# A nanobody against a Bacteroidota protein

The target was a Bacteroidota protein containing a Fibrobacter succinogenes major paralogous domain. Its site combined a largely hydrophobic patch of helix and strands, nearby acidic loops, and two aromatic residues at the C-terminus.

Target sequence: MKNKSNLLISALFIVTSVYSFTFGQEAGSLTDPRDGRVYKTVKIDDQVWMAENLAFKTESGCSVYEDVKDYQKTHGYLYTWEAATKACPDGWRLPSMQDWWYLSNFLGGDEQSGGKLKQTGTTSWESPNTGATNSSGFTALASGRGGDKALEHLGKTAFFWTNVDDDDATSWCGALYHDRADLALYPVQKLNGFSVRCIKNSAGNEKVFDFW

Starting nanobody: QVQLVESGGGLVQTGGSLRLSCAASGRITRSFLMGWFRQAPGKEREFVSSIFLIDGATFYANSVKGRFTISRDNAKNTVYLQMNSLKAEDTAVYYCAAKLMYSDPGTPPSSEIYWGQGTQVTVSS

Folding the sequences together gives this model.
């Protein structure tokens, strides 16, 4: 009689452990044929995202910050929005607002999804690195942004372009902060230097997302 | 805060076309998702189509793909549903809906859906 209860408790532990360990995670890679670079990727539910920042050197609009040693090797390039729209390799694209919104919702909503996207610890992120678990495998780094003449907010913030052409001077970004657990989506100047995380194009039948 | 007014409903024969309009007013922004739902007598309200105002991305229920086209006019804060090749099964009250999808930093997202009063579409043989 008690053996059946013990089996159920053990099965629940196993299921709970597996469920708590990973959410929709499946590791992979992307080889960019343009420069031969290999990036880690991660499957998060039905989406496949780069798990590293893009480091493809565009002809213009990508930034080099020589006063930060090895920045490009660790953090990739920072792109103006125009450069970002052309930067992803074939089969991949700059994420839409819907891609970011879906990712956030899958990870439990805007208020907690940011922590699930950030690299853990304080190697990249300044303390406290609030809520950071990287349970998604997205592994966002605190790459900062490229200002007019300088790298800004290194260690404090990650900024990622979306494909939104908002108006002549602005587009939209996703942002993560060292002292917040949320993912923020808001309009920004197109001339900012931000990171790019490409998402893999969908193949096959159209997916219907429940946005309502 | 947001008011939605539908128009363009009416009586049409099978195979015909109608164009619905939804004029939005109040605190409508490009951060809204707008769309159309419909409710036939004795049935639950069902999704028809939606469009993101920020970038124009569109979505359709399988039952209307290829026949219905949603579009927007940002200058007028108006969304349209072009309905072609209408069938008897399309007879329903059509409701415009709006939902804030993206918010400023520090403003929580809202789950609230704004609804219009509806416009009747009747498809007869």
């Amino acid at each position: 009689m008690k053996n059946k209860s013990n089996l159920l408790i053990s099965a629940l532990f196993i299921v709970t452990s597996v469920y708590s360990f990973t959410f929709g995670q499946e590791a992979g890679s992307l080889t960019d044929p343009r420069d031969g670079r290999v990036y880690k990727t991660v499957k998060i539910d039905d989406q496949v995202w780069m798990a590293e920042n893009l480091a493809f050197k565009t002809e213009s609009g990508c930034s080099v910050y020589e006063d930060v040693k090895d920045y490009q090797k660790t953090h990739g390039y920072l792109y103006t929005w125009e450069a970002a729209t052309k930067a992803c390799p074939d089969g991949w694209r700059l994420p839409s607002m819907q891609d970011w919104w879906y990712l956030s919702n899958f990870l439990g909503g805007d208020e907690q999804s940011g922590g699930k996207l950030k690299q853990t610890g304080t190697t990249s992120w300044e303390s406290p690195n609030t809520g950071a678990t990287n349970s998604s495998g997205f592994t966002a780094l605190a790459s900062g942004r490229g200002g007019d003449k300088a790298l800004e907010h290194l260690g404090k913030t990650a900024f990622f372009w979306t494909n939104v052409d908002d108006d002549d001077a602005t587009s939209w970004c996703g942002a993560l902060y060292h002292d917040r657990a949320d993912l923020a989506l808001y309009p920004v100047q197109k001339l900012n230097g931000f990171s790019v995380r490409c998402i893999k194009n969908s193949a096959g039948n159209e997916k219907v997302f429940d946005f309502w | 805060q947001v008011q939605l007014v539908e128009s363009g409903g009416g009586l049409v024969q099978t195979g015909g076309s109608l164009r619905l309009s939804c004029a939005a007013s109040g605190r409508i922004t490009r951060s809204f998702l707008m769309g159309w739902f419909r409710q036939a007598p004795g049935k639950e309200r069902e999704f028809v189509s939606s469009i993101f105002l920020i970038d124009g991305a569109t979505f359709y229920a399988n039952s209307v793909k290829g026949r219905f086209t949603i579009s927007r006019d940002n200058a007028k804060n108006t969304v349209y549903l072009q309905m072609n090749s209408l069938k008897a099964e399309d007879t329903a009250v059509y409701y415009c809906a709006a939902k804030l999808m993206y918010s400023d930093p520090g403003t929580p997202p809202s789950s609230e859906i704004y609804w219009g009063q509806g416009t009747q579409v009747t498809v007869s043989s």

Nobody measured binding: all structures and outcomes here were computed predictions. Numbering runs sequentially along each chain, without an antibody scheme, and residues belong to the binder unless assigned to the target. Each candidate was made from the running best and compared with it.

## The binding loops CDR3 and CDR1

The first candidate changed methionine 101 to isoleucine in CDR3, where Met101 lay against target Trp101 and Phe211. The predicted effect on binding was detrimental, and the starting design stayed.

Ile101 kept target Trp101 but lost target Phe211, suggesting that the shorter, branched chain could not span both rings in this setting. Contacts to target Val164 and the backbone of target Asp166 also disappeared.

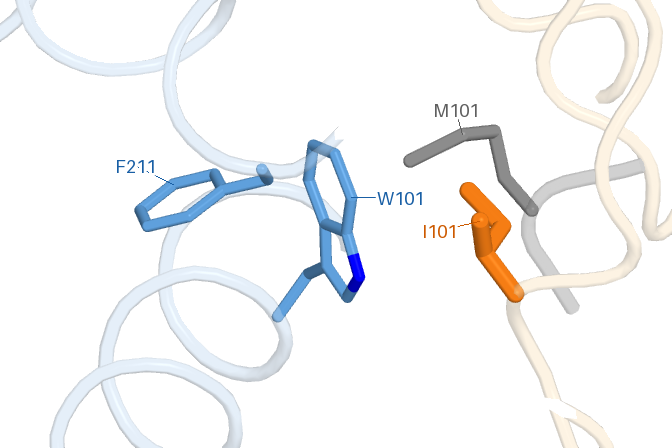
Methionine 101 to isoleucine beside target Trp101 and Phe211, with the old side chain gray, the new one orange and target residues blue. The close-ups each come from a single predicted structure, whose polar contacts are dashed; the text goes by what most predictions agree on, which may be fewer bonds.

Next came arginine 30 to lysine in CDR1. Arg30 formed a salt bridge with target Asp166 and a hydrogen bond to its backbone. With this edit, the modelled binder appeared to bind more tightly, and it became the running best.

Lys30 preserved the positive charge and kept only the salt bridge, so the contacts did not explain the gain.

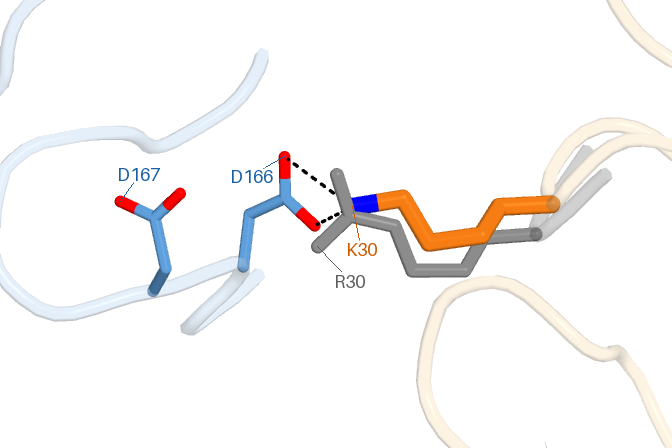
Arginine 30 to lysine beside target Asp166 and Asp167.

## Around the target's aromatic tail

One candidate combined glycine 35 to leucine in CDR1, isoleucine 54 to leucine in CDR2 and isoleucine 113 to arginine in CDR3. Gly35 grazed target Trp212, Ile113 rested against it, and Ile54 met target Met97, Val164 and Trp172. For this binder, the edits were predicted to hinder binding severely and were dropped.

No reliable arrangement of the complex emerged. Added bulk or charge near target Trp212 may have disrupted its pocket, but no single edit could be blamed.

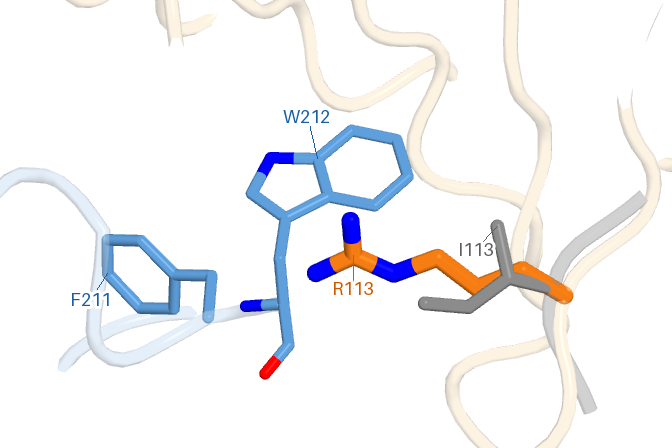
Isoleucine 113 to arginine, overlaid on the earlier pose, near target Phe211 and Trp212.

Another paired phenylalanine 59 to valine in CDR2 with lysine 99 to methionine in CDR3. Phe59 touched target Gln98 and Phe211, while Lys99 hydrogen-bonded to the backbone of target Phe211 and lay along target Trp212. Following these edits, the binder was expected to bind far less tightly, so neither was kept.

The binder shifted, Val59 made only glancing contacts, and Phe47 and Ser50 left target Trp212. Met99 touched target Trp101, Phe211 and Trp212, but its side chain could not donate the hydrogen bond. The new packing apparently did not repay these losses.

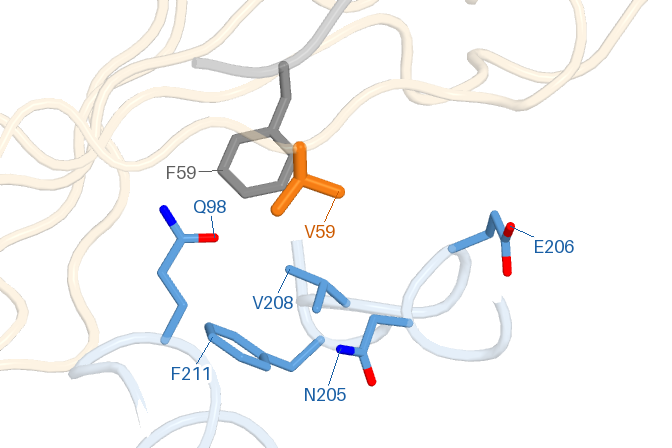
Phenylalanine 59 to valine near target Gln98, Asn205, Val208 and Phe211.

Leucine 33 to phenylalanine in CDR1 came with serine 50 to isoleucine in CDR2 and proline 109 to threonine in CDR3. Leu33 contacted target Phe211 and Trp212, Ser50 met the same tryptophan, and Pro109 brushed target Glu111. The computed effect on binding was strongly detrimental, and the running best stood.

The binder could not be placed with confidence. Enlarging two residues beside target Trp212 plausibly left too little room for its ring.

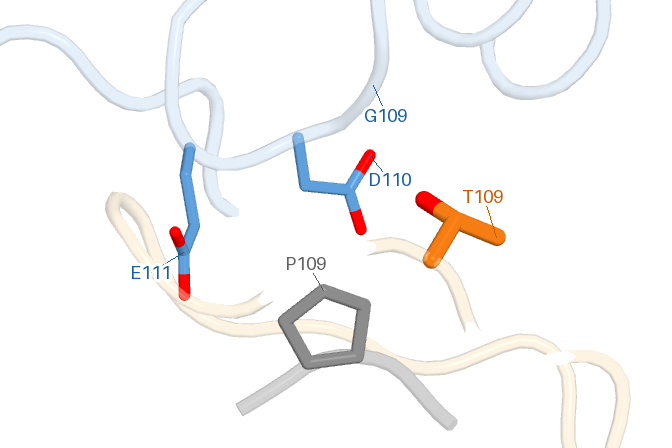
Proline 109 to threonine, overlaid on the earlier pose, beside target Gly109, Asp110 and Glu111.

Within CDR2, phenylalanine 52 to tyrosine accompanied phenylalanine 59 to serine. Both original rings leaned on target Gln98 and Phe211. With these edits, the binder appeared in the prediction to bind much less tightly, and both were discarded.

Its position became uncertain. Adding a hydroxyl to one ring and removing the other may have spoiled the nonpolar cover over target Phe211.

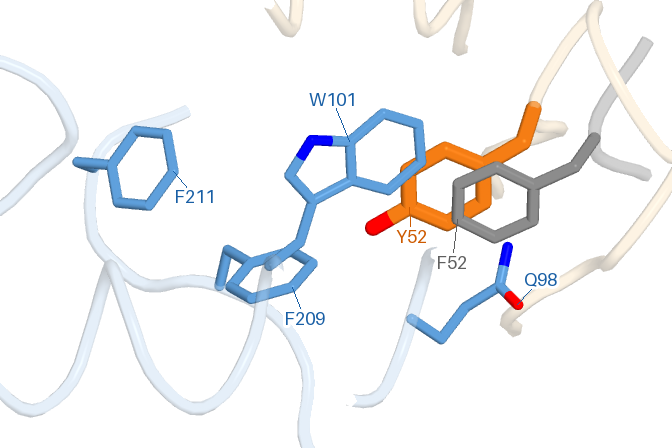
Phenylalanine 52 to tyrosine among target Gln98, Trp101, Phe209 and Phe211.

The next candidate carried leucine 33 to isoleucine, lysine 99 to isoleucine and, also in CDR3, aspartate 104 to alanine. Leu33 and Lys99 both engaged target Phe211 and Trp212, whereas Asp104 skimmed target Leu185 and Tyr186. For this binder, the set was predicted to hinder binding and was not retained.

In a shifted pose, both isoleucines touched target Trp212 but missed target Phe211, as Phe52 now did too. Ile33 reached target Trp101, and Ala104 had no lasting partner. Losing the hold on target Phe211, including the backbone hydrogen bond, was a likely cost.

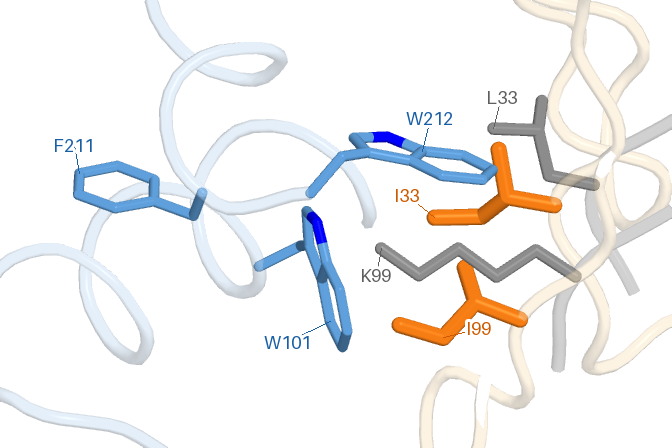
Leucine 33 to isoleucine and lysine 99 to isoleucine beside target Trp101, Phe211 and Trp212.

Lysine 30 to leucine, leucine 33 to aspartate and phenylalanine 52 to isoleucine were then combined. Lys30 paired with target Asp166, Leu33 touched both terminal aromatics, and Phe52 met target Gln98 and Phe211. Following these edits, binding was expected to be far weaker, leaving the running best unchanged.

There was no dependable pose to inspect. Removing a salt bridge, placing a carboxylate against aromatic rings and shrinking residue 52 could each have contributed.

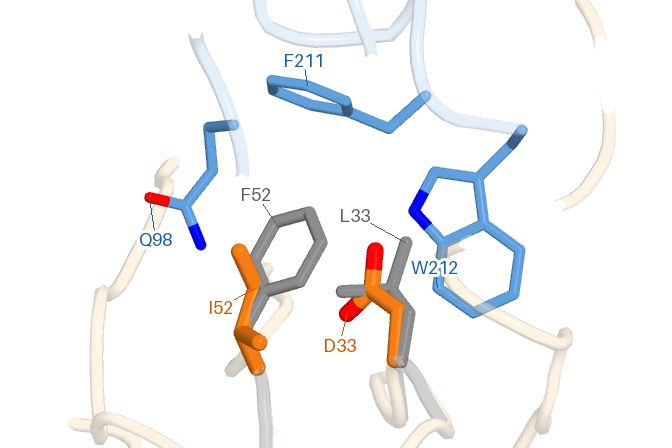
Leucine 33 to aspartate and phenylalanine 52 to isoleucine, overlaid on the earlier pose, near target Gln98, Phe211 and Trp212.

## The helix, the strands and their borders

Tyrosine 102 to phenylalanine was tried alone in CDR3, where Tyr102 sat against target Met97, Trp101 and Leu185. Its predicted effect on binding was detrimental, so tyrosine stayed.

Phe102 retained those partners and added target Trp100, Ser104 and Leu183, while Ser103 gained hydrogen bonds. These richer contacts did not account for the decline.

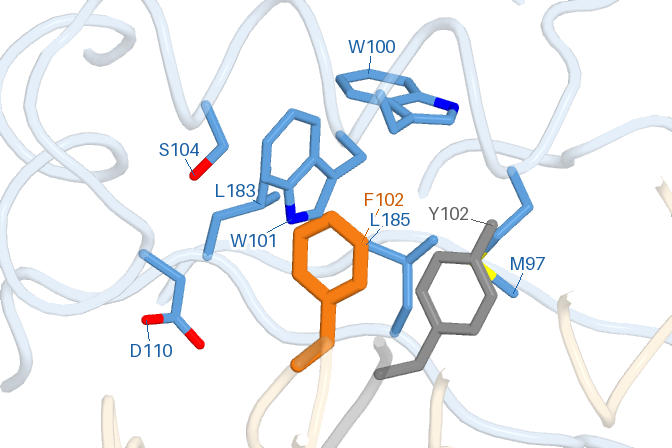
Tyrosine 102 to phenylalanine among target Met97, Trp100, Trp101, Ser104, Leu183 and Leu185.

Methionine 101 to isoleucine returned, now alongside Lys30. Met101 touched target Trp101 and Phe211, and its backbone hydrogen-bonded to that tryptophan. With this edit, the modelled binder appeared to bind less tightly, and it was set aside.

Ile101 kept only the packing against target Trp101, again suggesting insufficient reach in this setting.

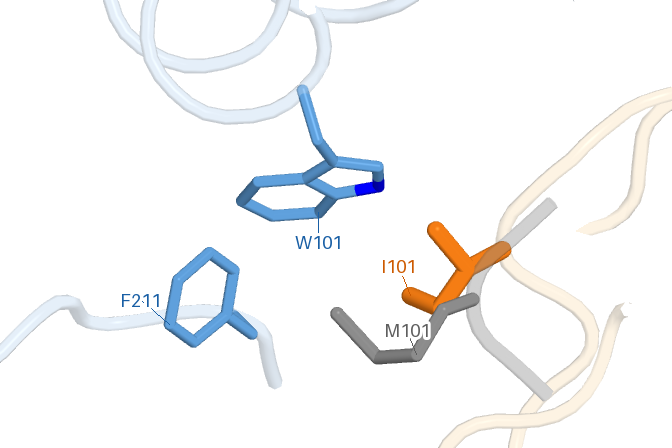
Methionine 101 to isoleucine near target Trp101 and Phe211.

Another candidate joined aspartate 55 to arginine in CDR2 with tyrosine 102 to leucine and isoleucine 113 to leucine. Asp55 hydrogen-bonded to target Gln98, Tyr102 covered target Met97, Trp101 and Leu185, and Ile113 flanked target Trp212. For this binder, the combination was computed to hinder binding greatly and was rejected.

No convincing complex resulted. Charge reversal, loss of a ring and altered branching were all possible causes.

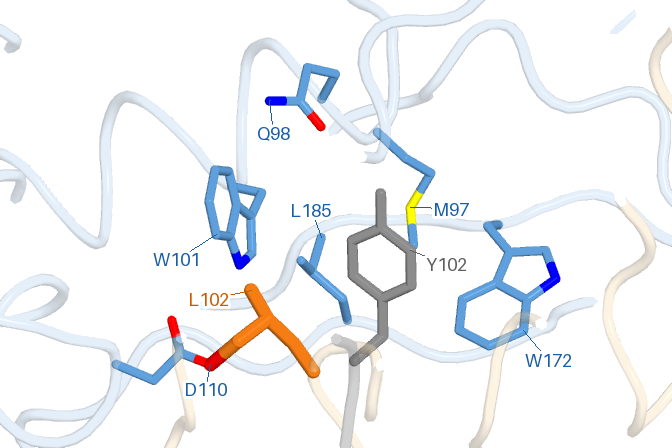
Tyrosine 102 to leucine near target Met97, Trp101, Trp172 and Leu185.

Isoleucine 54 to valine was combined with aspartate 104 to threonine and proline 109 to alanine. Ile54 contacted target Met97, Val164 and Trp172; Asp104 only grazed target Leu185 and Tyr186, as Pro109 did target Glu111. Following these edits, the binder was expected to bind more tightly, and all three entered the running best.

Val54 kept target Met97 and Trp172, while Asp55 took over target Val164. Thr104 and Ala109 remained marginal, but Tyr102 gained a hydrogen bond to the backbone of target Met97, and the Ser103 backbone gained one to target Asp110. The loops may have settled more favorably, though no edit's contribution was isolated.

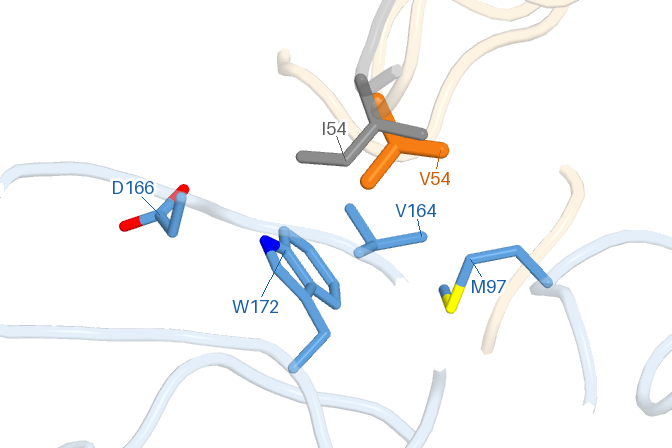
Isoleucine 54 to valine beside target Met97, Val164, Asp166 and Trp172.

Phenylalanine 52 to valine then accompanied threonine 104 to tyrosine. Phe52 rested on target Gln98 and Phe211, and Thr104 skimmed target Leu185 and Tyr186. The predicted effect on binding was strongly detrimental, and neither edit was carried forward.

Val52 lost target Phe211 and scarcely reached target Gln98, Tyr104 made only light contacts, and Tyr102 lost its hydrogen bond. A gap left by the missing ring was one plausible explanation.

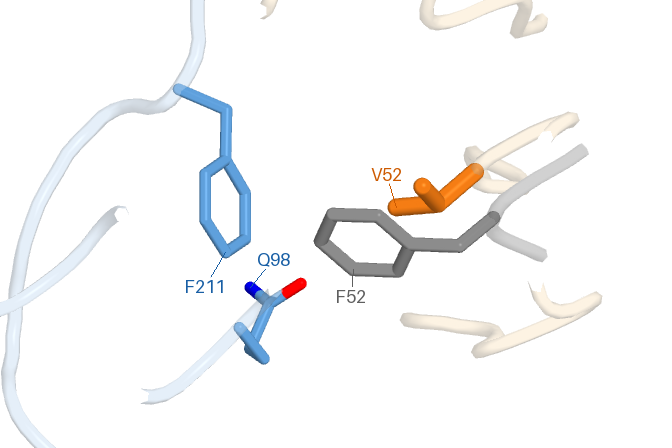
Phenylalanine 52 to valine beside target Gln98 and Phe211.

Methionine 101 to isoleucine and tyrosine 102 to phenylalanine were next made together. Met101 spanned target Trp101 and Phe211; Tyr102 touched target Met97, Trp101 and Leu185 and hydrogen-bonded to that methionine's backbone. With both edits, the modelled binder appeared to bind more tightly, becoming the running best.

This time Ile101 reached both target rings. Phe102 gave up the hydrogen bond but kept its packing, while Thr104 settled against target Tyr186 and Pro105 against target Ala184. Each edit had been unfavorable alone, so their pairing, the intervening edits or both probably changed how CDR3 fitted.

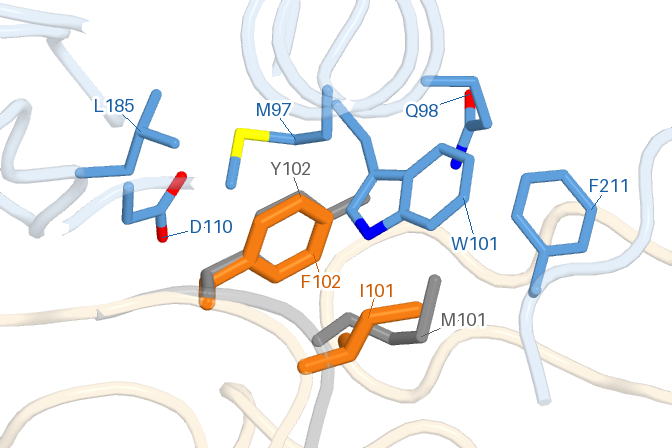
Methionine 101 to isoleucine and tyrosine 102 to phenylalanine among target Met97, Trp101, Leu185 and Phe211.

Phenylalanine 59 to leucine was paired with isoleucine 113 to histidine. Phe59 contacted target Gln98 and Phe211, and Ile113 contacted target Trp212. For this binder, the pair was predicted to hinder binding and was dropped.

Neither replacement held a steady contact, which probably left the target's tail less enclosed.

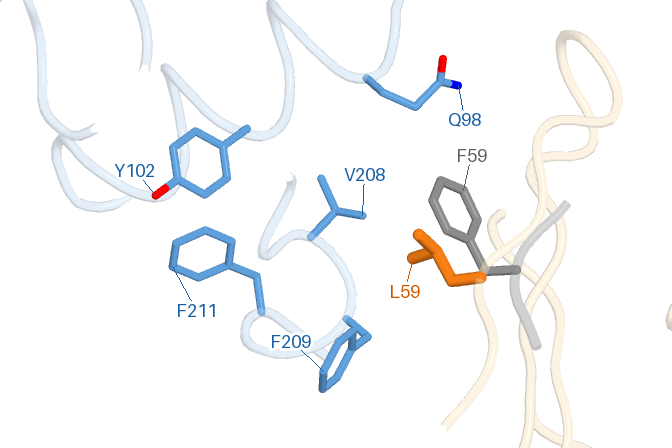
Phenylalanine 59 to leucine near target Gln98, Val208, Phe209 and Phe211.

## The whole interface

The overall best design carried Lys30, Val54, Ile101, Phe102, Thr104 and Ala109. Its interface was modelled with confidence, and its predicted binding was far better than that of the start.

Final sequence: QVQLVESGGGLVQTGGSLRLSCAASGRITKSFLMGWFRQAPGKEREFVSSIFLVDGATFYANSVKGRFTISRDNAKNTVYLQMNSLKAEDTAVYYCAAKLIFSTPGTPASSEIYWGQGTQVTVSS

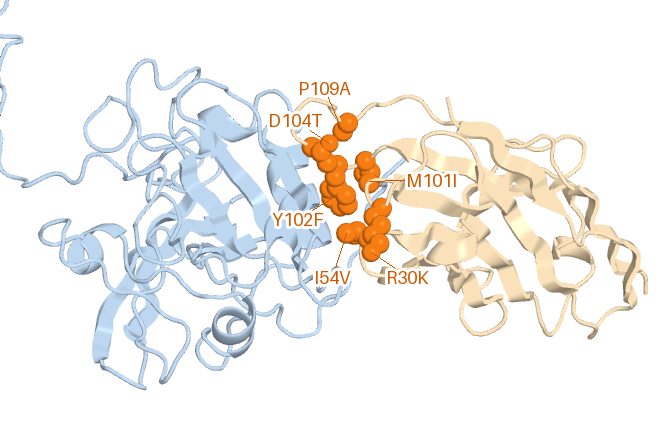
The final complex, with the target pale blue, the binder pale orange and side chains that differ from the start as orange spheres.

The predictions favored a close enclosure of the target's tail. Leu33, Ser50, Ala97, Lys99, Ile113 and framework Phe37 and Phe47 surrounded target Trp212. Phenylalanines at 52 and 59 covered target Phe211, whose backbone accepted a hydrogen bond from Lys99.

Over the helix and strands, they favored hydrophobic side chains at 54 and 101 and an aromatic ring at 102, with the exact choices at 101 and 102 depending on their neighbors. Polar contacts bordered this core: a positive charge at 30 for target Asp166, Asp55 for target Gln98, and Ser103 for target Asp110 and the backbone of target Leu185.

Although the evidence came from combined edits, the predictions argued against adding bulk or new charge around target Trp212, removing the rings at 52 and 59, or giving up the hydrogen bond donor at 99.